Student: The target is an ArsR family transcriptional regulator from Loktanella: MTDPIPPETALDVATAETTAALFRSLSHPMRLRLLAALRAGPLAVGALQDALDAPQSAVSLQLMRMRGDGLVSCHRSDTDARIMLYALADRRIDQLLDIALAR

The starting design is an 80-residue minibinder: SIEKFMRDLEDLAEEYDKEQGYGVSLEEALDVLLEFTRYQLEFGHLTPEQAEEALRRVRSDPAFRERVRRRLEESRRAAQ

Predicted structure:
Amino acid sequence: MTDPIPPETALDVATAETTAALFRSLSHPMRLRLLAALRAGPLAVGALQDALDAPQSAVSLQLMRMRGDGLVSCHRSDTDARIMLYALADRRIDQLLDIALAR
Amino acid sequence: SIEKFMRDLEDLAEEYDKEQGYGVSLEEALDVLLEFTRYQLEFGHLTPEQAEEALRRVRSDPAFRERVRRRLEESRRAAQ
């Protein structure tokens, strides 16, 4: 039988590593702008390009990276299946942005 | 055009290297370009024909692969 972990152990190594990875992924200005734009609801790449005034390839690169990091997901539009919509996939993003953007 | 897309891939390789703090291997940079190309096909930004050609060049075209290598080296020198 293993001894219980002492109560003063607040954060295990695995959780610290995944949380640090989250902060590293968020440490990019374009990613923050994309995530902020997605707070109002799902958007296609074209709408994100317009919102950021940014090229398709730059937006798509960051969306690809953020999808791989679990920050966004994509799904086909209910009204037009040819359109792929991106949405926030990590429920912590709204709270993190509220805190980070507070004045 | 396919030629514009291939130029965009060279720019993306450099951008990816900068994001990683410089020092990405050529093979890792090329792997990201393959992933991005498949991503662009999946989301309808490339035709299947364009994607097949781009993937072929990233995998097998020595001139393209050398251009990427040169871009990474030049970008790192400029950052010093």

Where do they meet?

Tutor: The binder's first two helices cover a mostly helical site around target Leu61 and Met64, bordered by arginines and by strands carrying Cys74, Met84 and Tyr86. All structures and binding effects here are computed, not measured.

Student: In helix 2, binder Tyr39 touches target Met64 and Tyr86, hydrogen-bonding to the latter. Does Y39S damage binding?

Tutor: It does; predicted binding suffers. No reliable pose emerges, probably because serine cannot replace the ring's surface or reach.

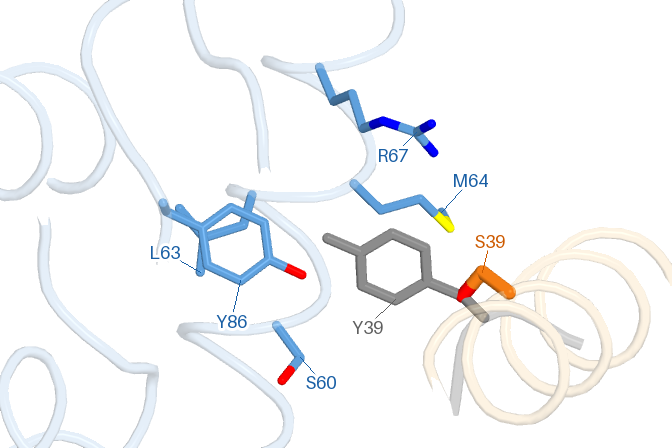
Y39S near target Met64 and Tyr86, with the old side chain gray, the new one orange and target residues blue. The close-ups each come from a single predicted structure, whose polar contacts are dashed; the text counts only contacts that most of the models share.

Student: Binder Glu42 forms a salt bridge with target Arg67. Is E42K favourable?

Tutor: No, it is predicted to be unfavourable. The pose becomes uncertain, and lysine likely turns attraction into repulsion.

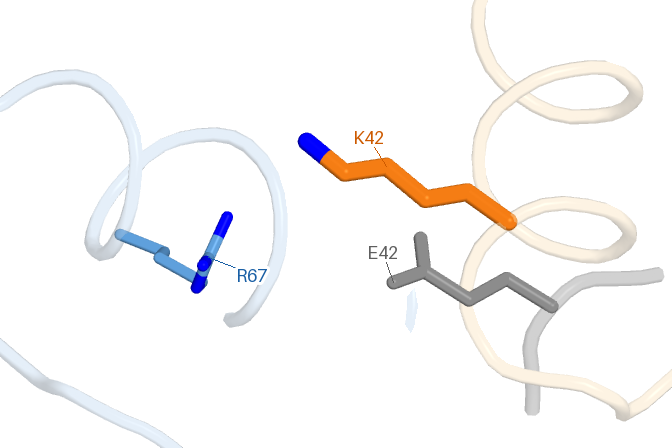
E42K beside target Arg67.

Student: Binder Gln40 hydrogen-bonds to target Gln56. Is Q40N an improvement or a regression?

Tutor: A predicted regression, without a dependable pose. Asparagine keeps the amide but, one carbon shorter, may not reach.

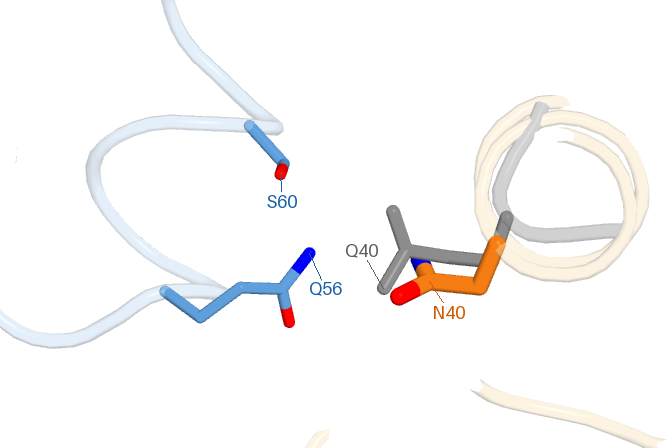
Q40N overlaid on the earlier pose, with target Gln56 and Ser60.

Student: Binder Phe43 rests against target Cys74, Met84 and Tyr86. Would F43W hold the target more firmly?

Tutor: No, less firmly in the model, and its placement is unclear. Tryptophan may be too bulky for this patch.

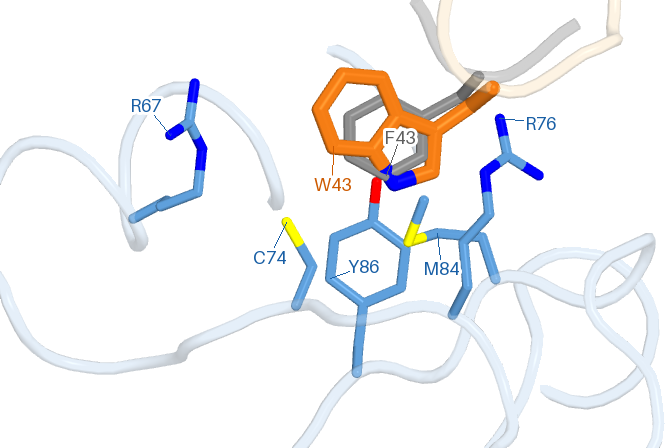
F43W among target Cys74, Met84 and Tyr86.

Student: In helix 1, binder Leu12 contacts target Leu61. L12V: gain, loss, or wash?

Tutor: A large predicted gain, so this becomes the template, the best design so far, on which the next round builds. Val12 still meets target Leu61. Binder Asp8 picks up target Ser57, while binder Tyr39 loses its packing against target Tyr86. A smaller side chain may let the helix settle closer.

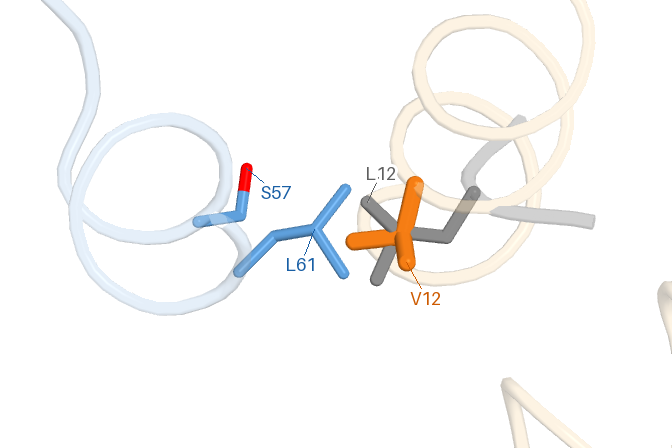
L12V with target Ser57 and Leu61.

Student: Back to binder Gln40 and its hydrogen bond to target Gln56. Does Q40M damage binding?

Tutor: It doesn't; predicted binding improves, and the template takes it. Met40 lies against target Gln56, binder His45 gains packing and a hydrogen bond there, and binder Tyr39 reaches target Ser60. Given the asparagine result, length seems to matter more than the amide.

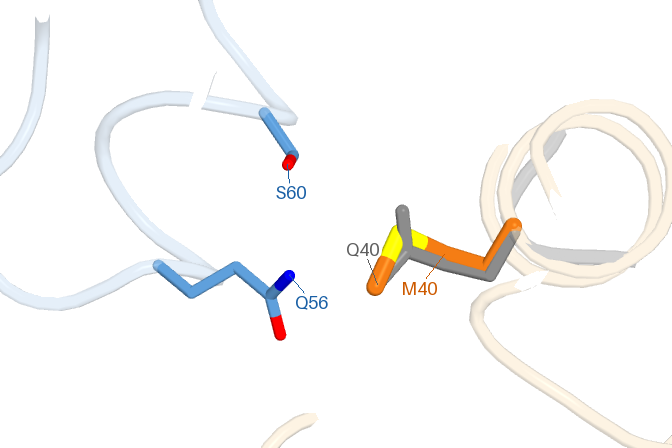
Q40M with target Gln56 and Ser60.

Student: Binder Glu10, in helix 1, has no lasting target contact. Is E10V favourable?

Tutor: No, unfavourable in the prediction. Valine makes no lasting contact either, so the interface doesn't explain it; its lower helix propensity might.

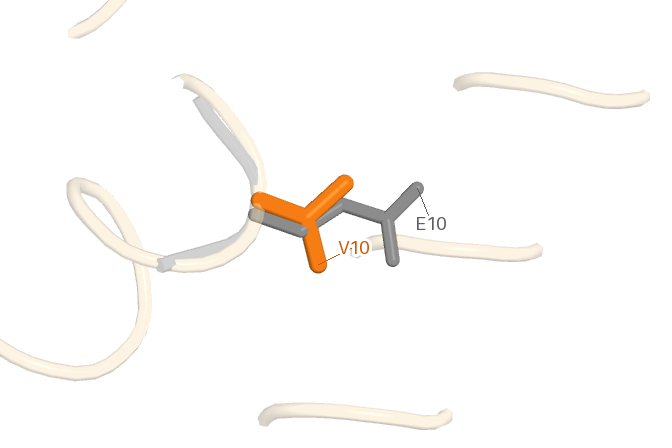
E10V, with no target residue close enough to draw.

Student: In helix 2, binder Phe36 spans target Ser57, Ser60, Leu61 and Met64. Is F36H an improvement or a regression?

Tutor: A large predicted regression, with no trustworthy pose. Histidine's smaller, polar ring probably suits the nonpolar leucine and methionine poorly.

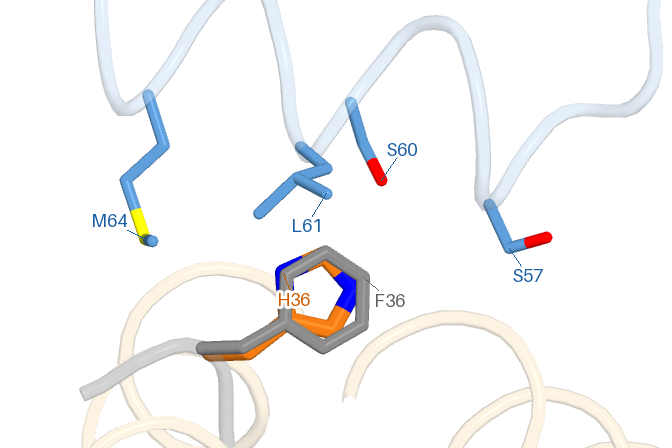
F36H facing target Ser57, Ser60, Leu61 and Met64.

Student: Binder His45, in a loop, leans on target Gln56 and hydrogen-bonds to it. Would H45S hold more firmly?

Tutor: No, it is expected to hold less firmly. Serine only grazes Gln56, and binder Phe36, Tyr39 and Phe43 lose target Ser57, Ser60 and Tyr86, respectively. Histidine's reach may help seat the adjoining helix.

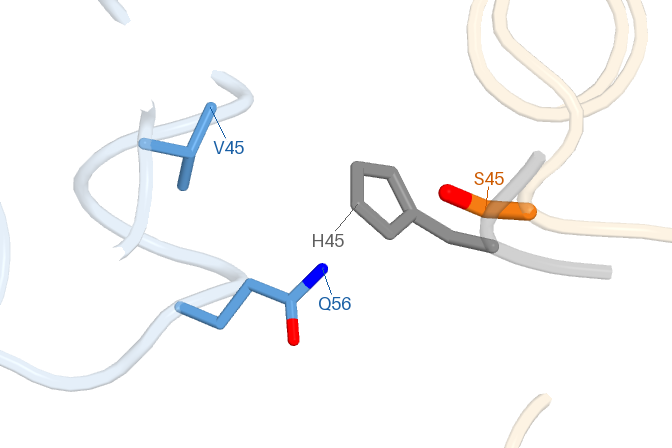
H45S near target Val45 and Gln56.

Student: Return to binder Phe36, over target Leu61, Met64 and the two serines. F36T: gain, loss, or wash?

Tutor: A large predicted loss, leaving the pose unresolved. Threonine is presumably too small and polar to cover that surface.

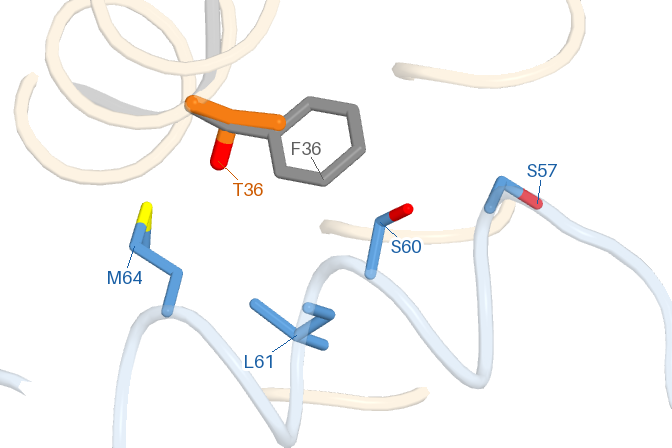
F36T overlaid on the earlier pose, with target Ser57, Ser60, Leu61 and Met64.

Student: Binder Phe43 still touches target Cys74, Met84 and Tyr86. Does F43M damage binding?

Tutor: It doesn't; predicted binding improves greatly, and the mutation joins the template. Met43 keeps target Cys74 and Met84, and binder Tyr39 gains target Arg67. Binder Phe36 loses target Ser57, and binder His45 keeps only its hydrogen bond to target Gln56. A flexible chain may fit these strands better than either aromatic does.

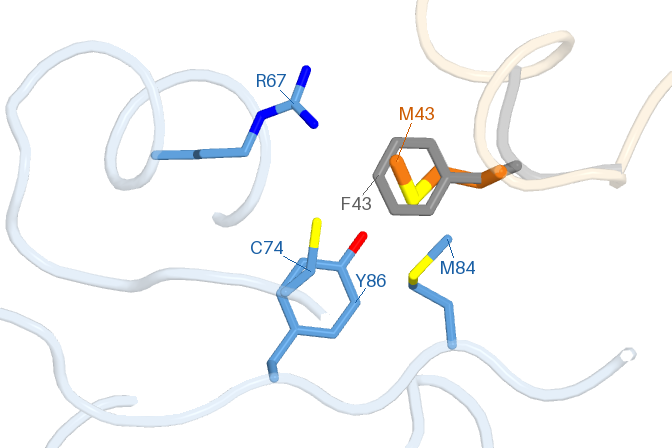
F43M among target Arg67, Cys74, Met84 and Tyr86.

Student: Binder Tyr39 now contacts target Ser60, Met64 and Arg67 and hydrogen-bonds to Tyr86. Is Y39V favourable?

Tutor: No, strongly unfavourable in the model. Valine retains only Met64, and binder His45 loses its bond to target Gln56. A small hydrophobic group apparently isn't enough.

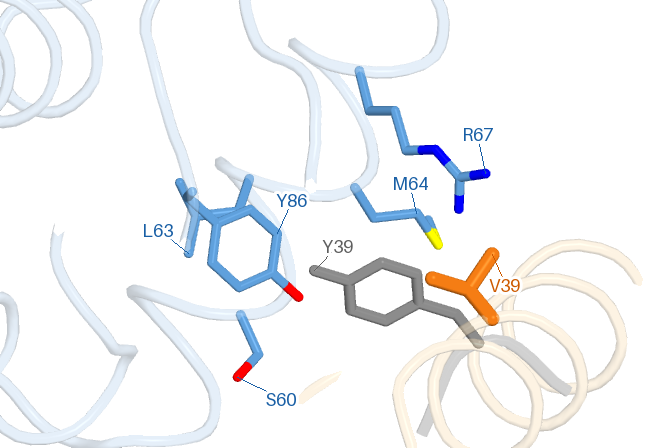
Y39V with target Ser60, Met64, Arg67 and Tyr86.

Student: Binder Phe36 now covers target Ser60, Leu61 and Met64. Is F36V an improvement or a regression?

Tutor: A large computed regression. Valine merely brushes target Ser57, Leu61 and Met64. Binder Val12 and Met40 gain contact with target Ser57 and Gln56, but binder Glu15, Tyr16 and Tyr39 lose target Leu61, Arg65 and Arg67, respectively. All three replacements suggest a need for a large nonpolar ring.

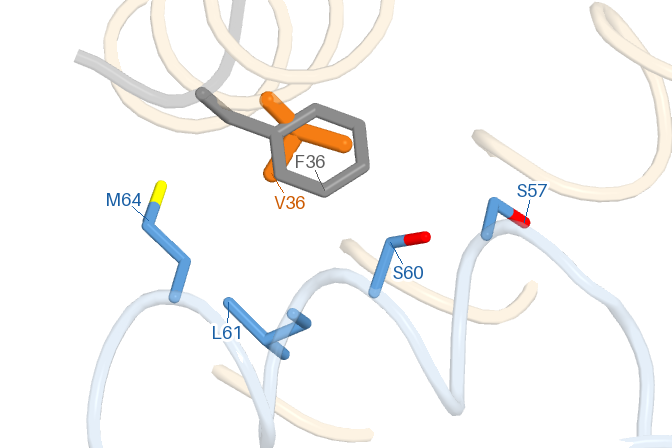
F36V facing target Ser57, Ser60, Leu61 and Met64.

Student: Binder Asp8, in helix 1, touches target Ser57. Would D8K hold more firmly?

Tutor: No, less firmly, by prediction. Lysine hydrogen-bonds to target Gln56 while binder His45 stops doing so; the two may compete.

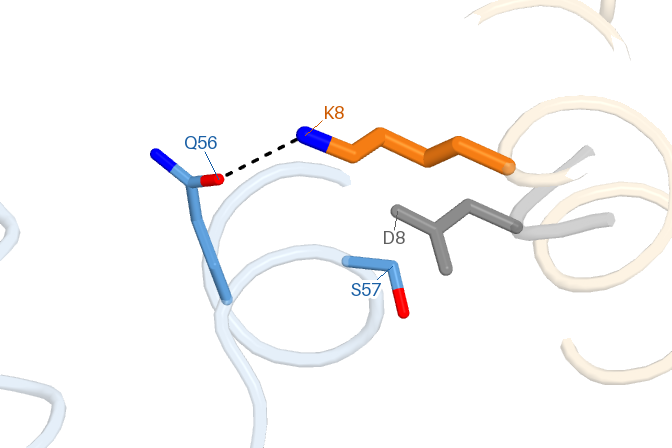
D8K near target Gln56 and Ser57.

Student: Take binder Tyr39 again, against target Ser60, Met64, Arg67 and Tyr86. Y39D: gain, loss, or wash?

Tutor: A large predicted loss. Aspartate keeps Met64 and forms a salt bridge with Arg67, but loses the other two. Binder Tyr16 also leaves target Arg65, and binder His45 loses its bond to target Gln56. A charge pair seemingly cannot replace tyrosine's ring and hydroxyl.

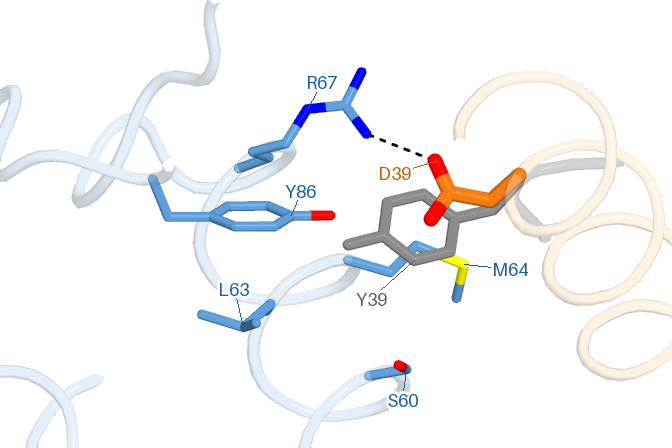
Y39D with target Ser60, Met64, Arg67 and Tyr86.

Student: Binder Glu19, in helix 1, touches target His28 and forms a salt bridge with Arg31. Does E19Q damage binding?

Tutor: It does; modelled binding suffers. Glutamine trades both contacts for a hydrogen bond to target Gln62, suggesting that the negative charge matters.

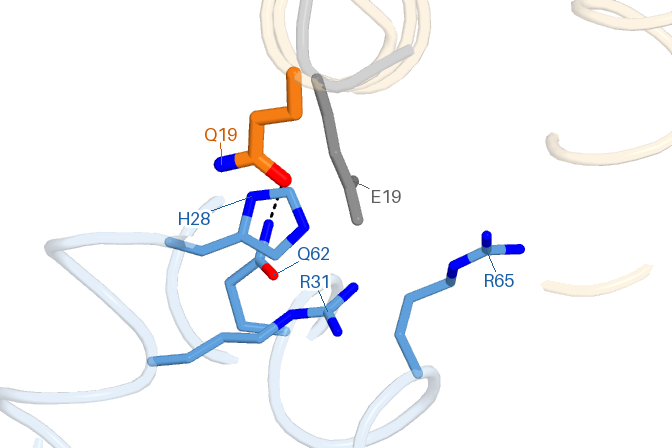
E19Q among target His28, Arg31, Gln62 and Arg65.

Student: Next door, binder Gln20 just grazes target Arg65. Is Q20E favourable?

Tutor: It is predicted to be neutral, so the template stays. Binder Glu20 and Glu19 both form salt bridges with target Arg65, and binder Phe36 regains target Ser57. The cost of shedding water from those charges may cancel the benefit.

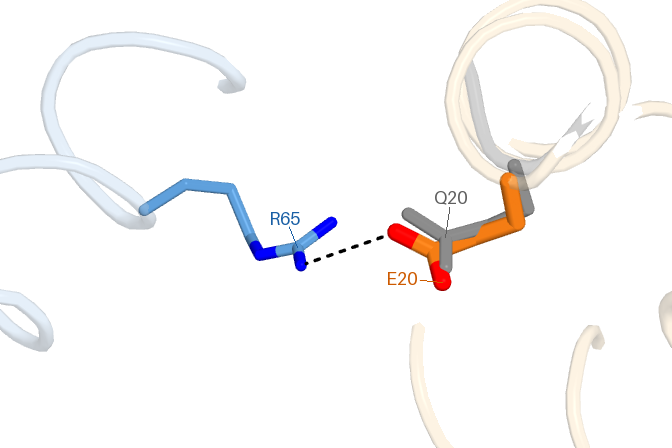
Q20E beside target Arg65.

Student: Which design comes out best?

Tutor: L12V+Q40M+F43M, predicted to bind far better than the start, with a confidently modelled interface: SIEKFMRDLEDVAEEYDKEQGYGVSLEEALDVLLEFTRYMLEMGHLTPEQAEEALRRVRSDPAFRERVRRRLEESRRAAQ

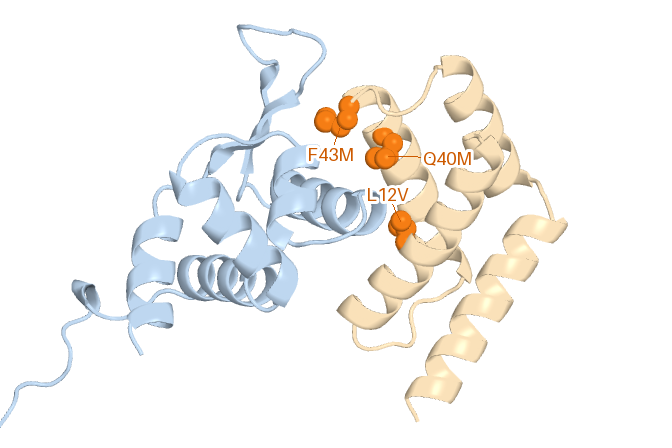
The final complex, with the target pale blue, the binder pale orange and the L12V+Q40M+F43M side chains as orange spheres.

Student: So what does this target want from a binder?

Tutor: The predictions favour an aromatic centre, with binder Phe36 over target Leu61 and Met64, and binder Tyr39 reaching target Tyr86. Beside it they prefer modest nonpolar side chains: binder Val12 against target Leu61, and flexible binder Met43 against target Cys74 and Met84. Methionine is also preferred at binder position 40, though it has no steady contact in the final model.

At the rim, they favour binder Glu19 and Glu42 opposite target Arg31 and Arg67, and binder His45 bonded to target Gln56. They argue against shrinking either central aromatic, enlarging position 43, putting lysine at 8 or 42 or valine at 10, and neutralising Glu19. An extra salt bridge alone need not improve predicted binding.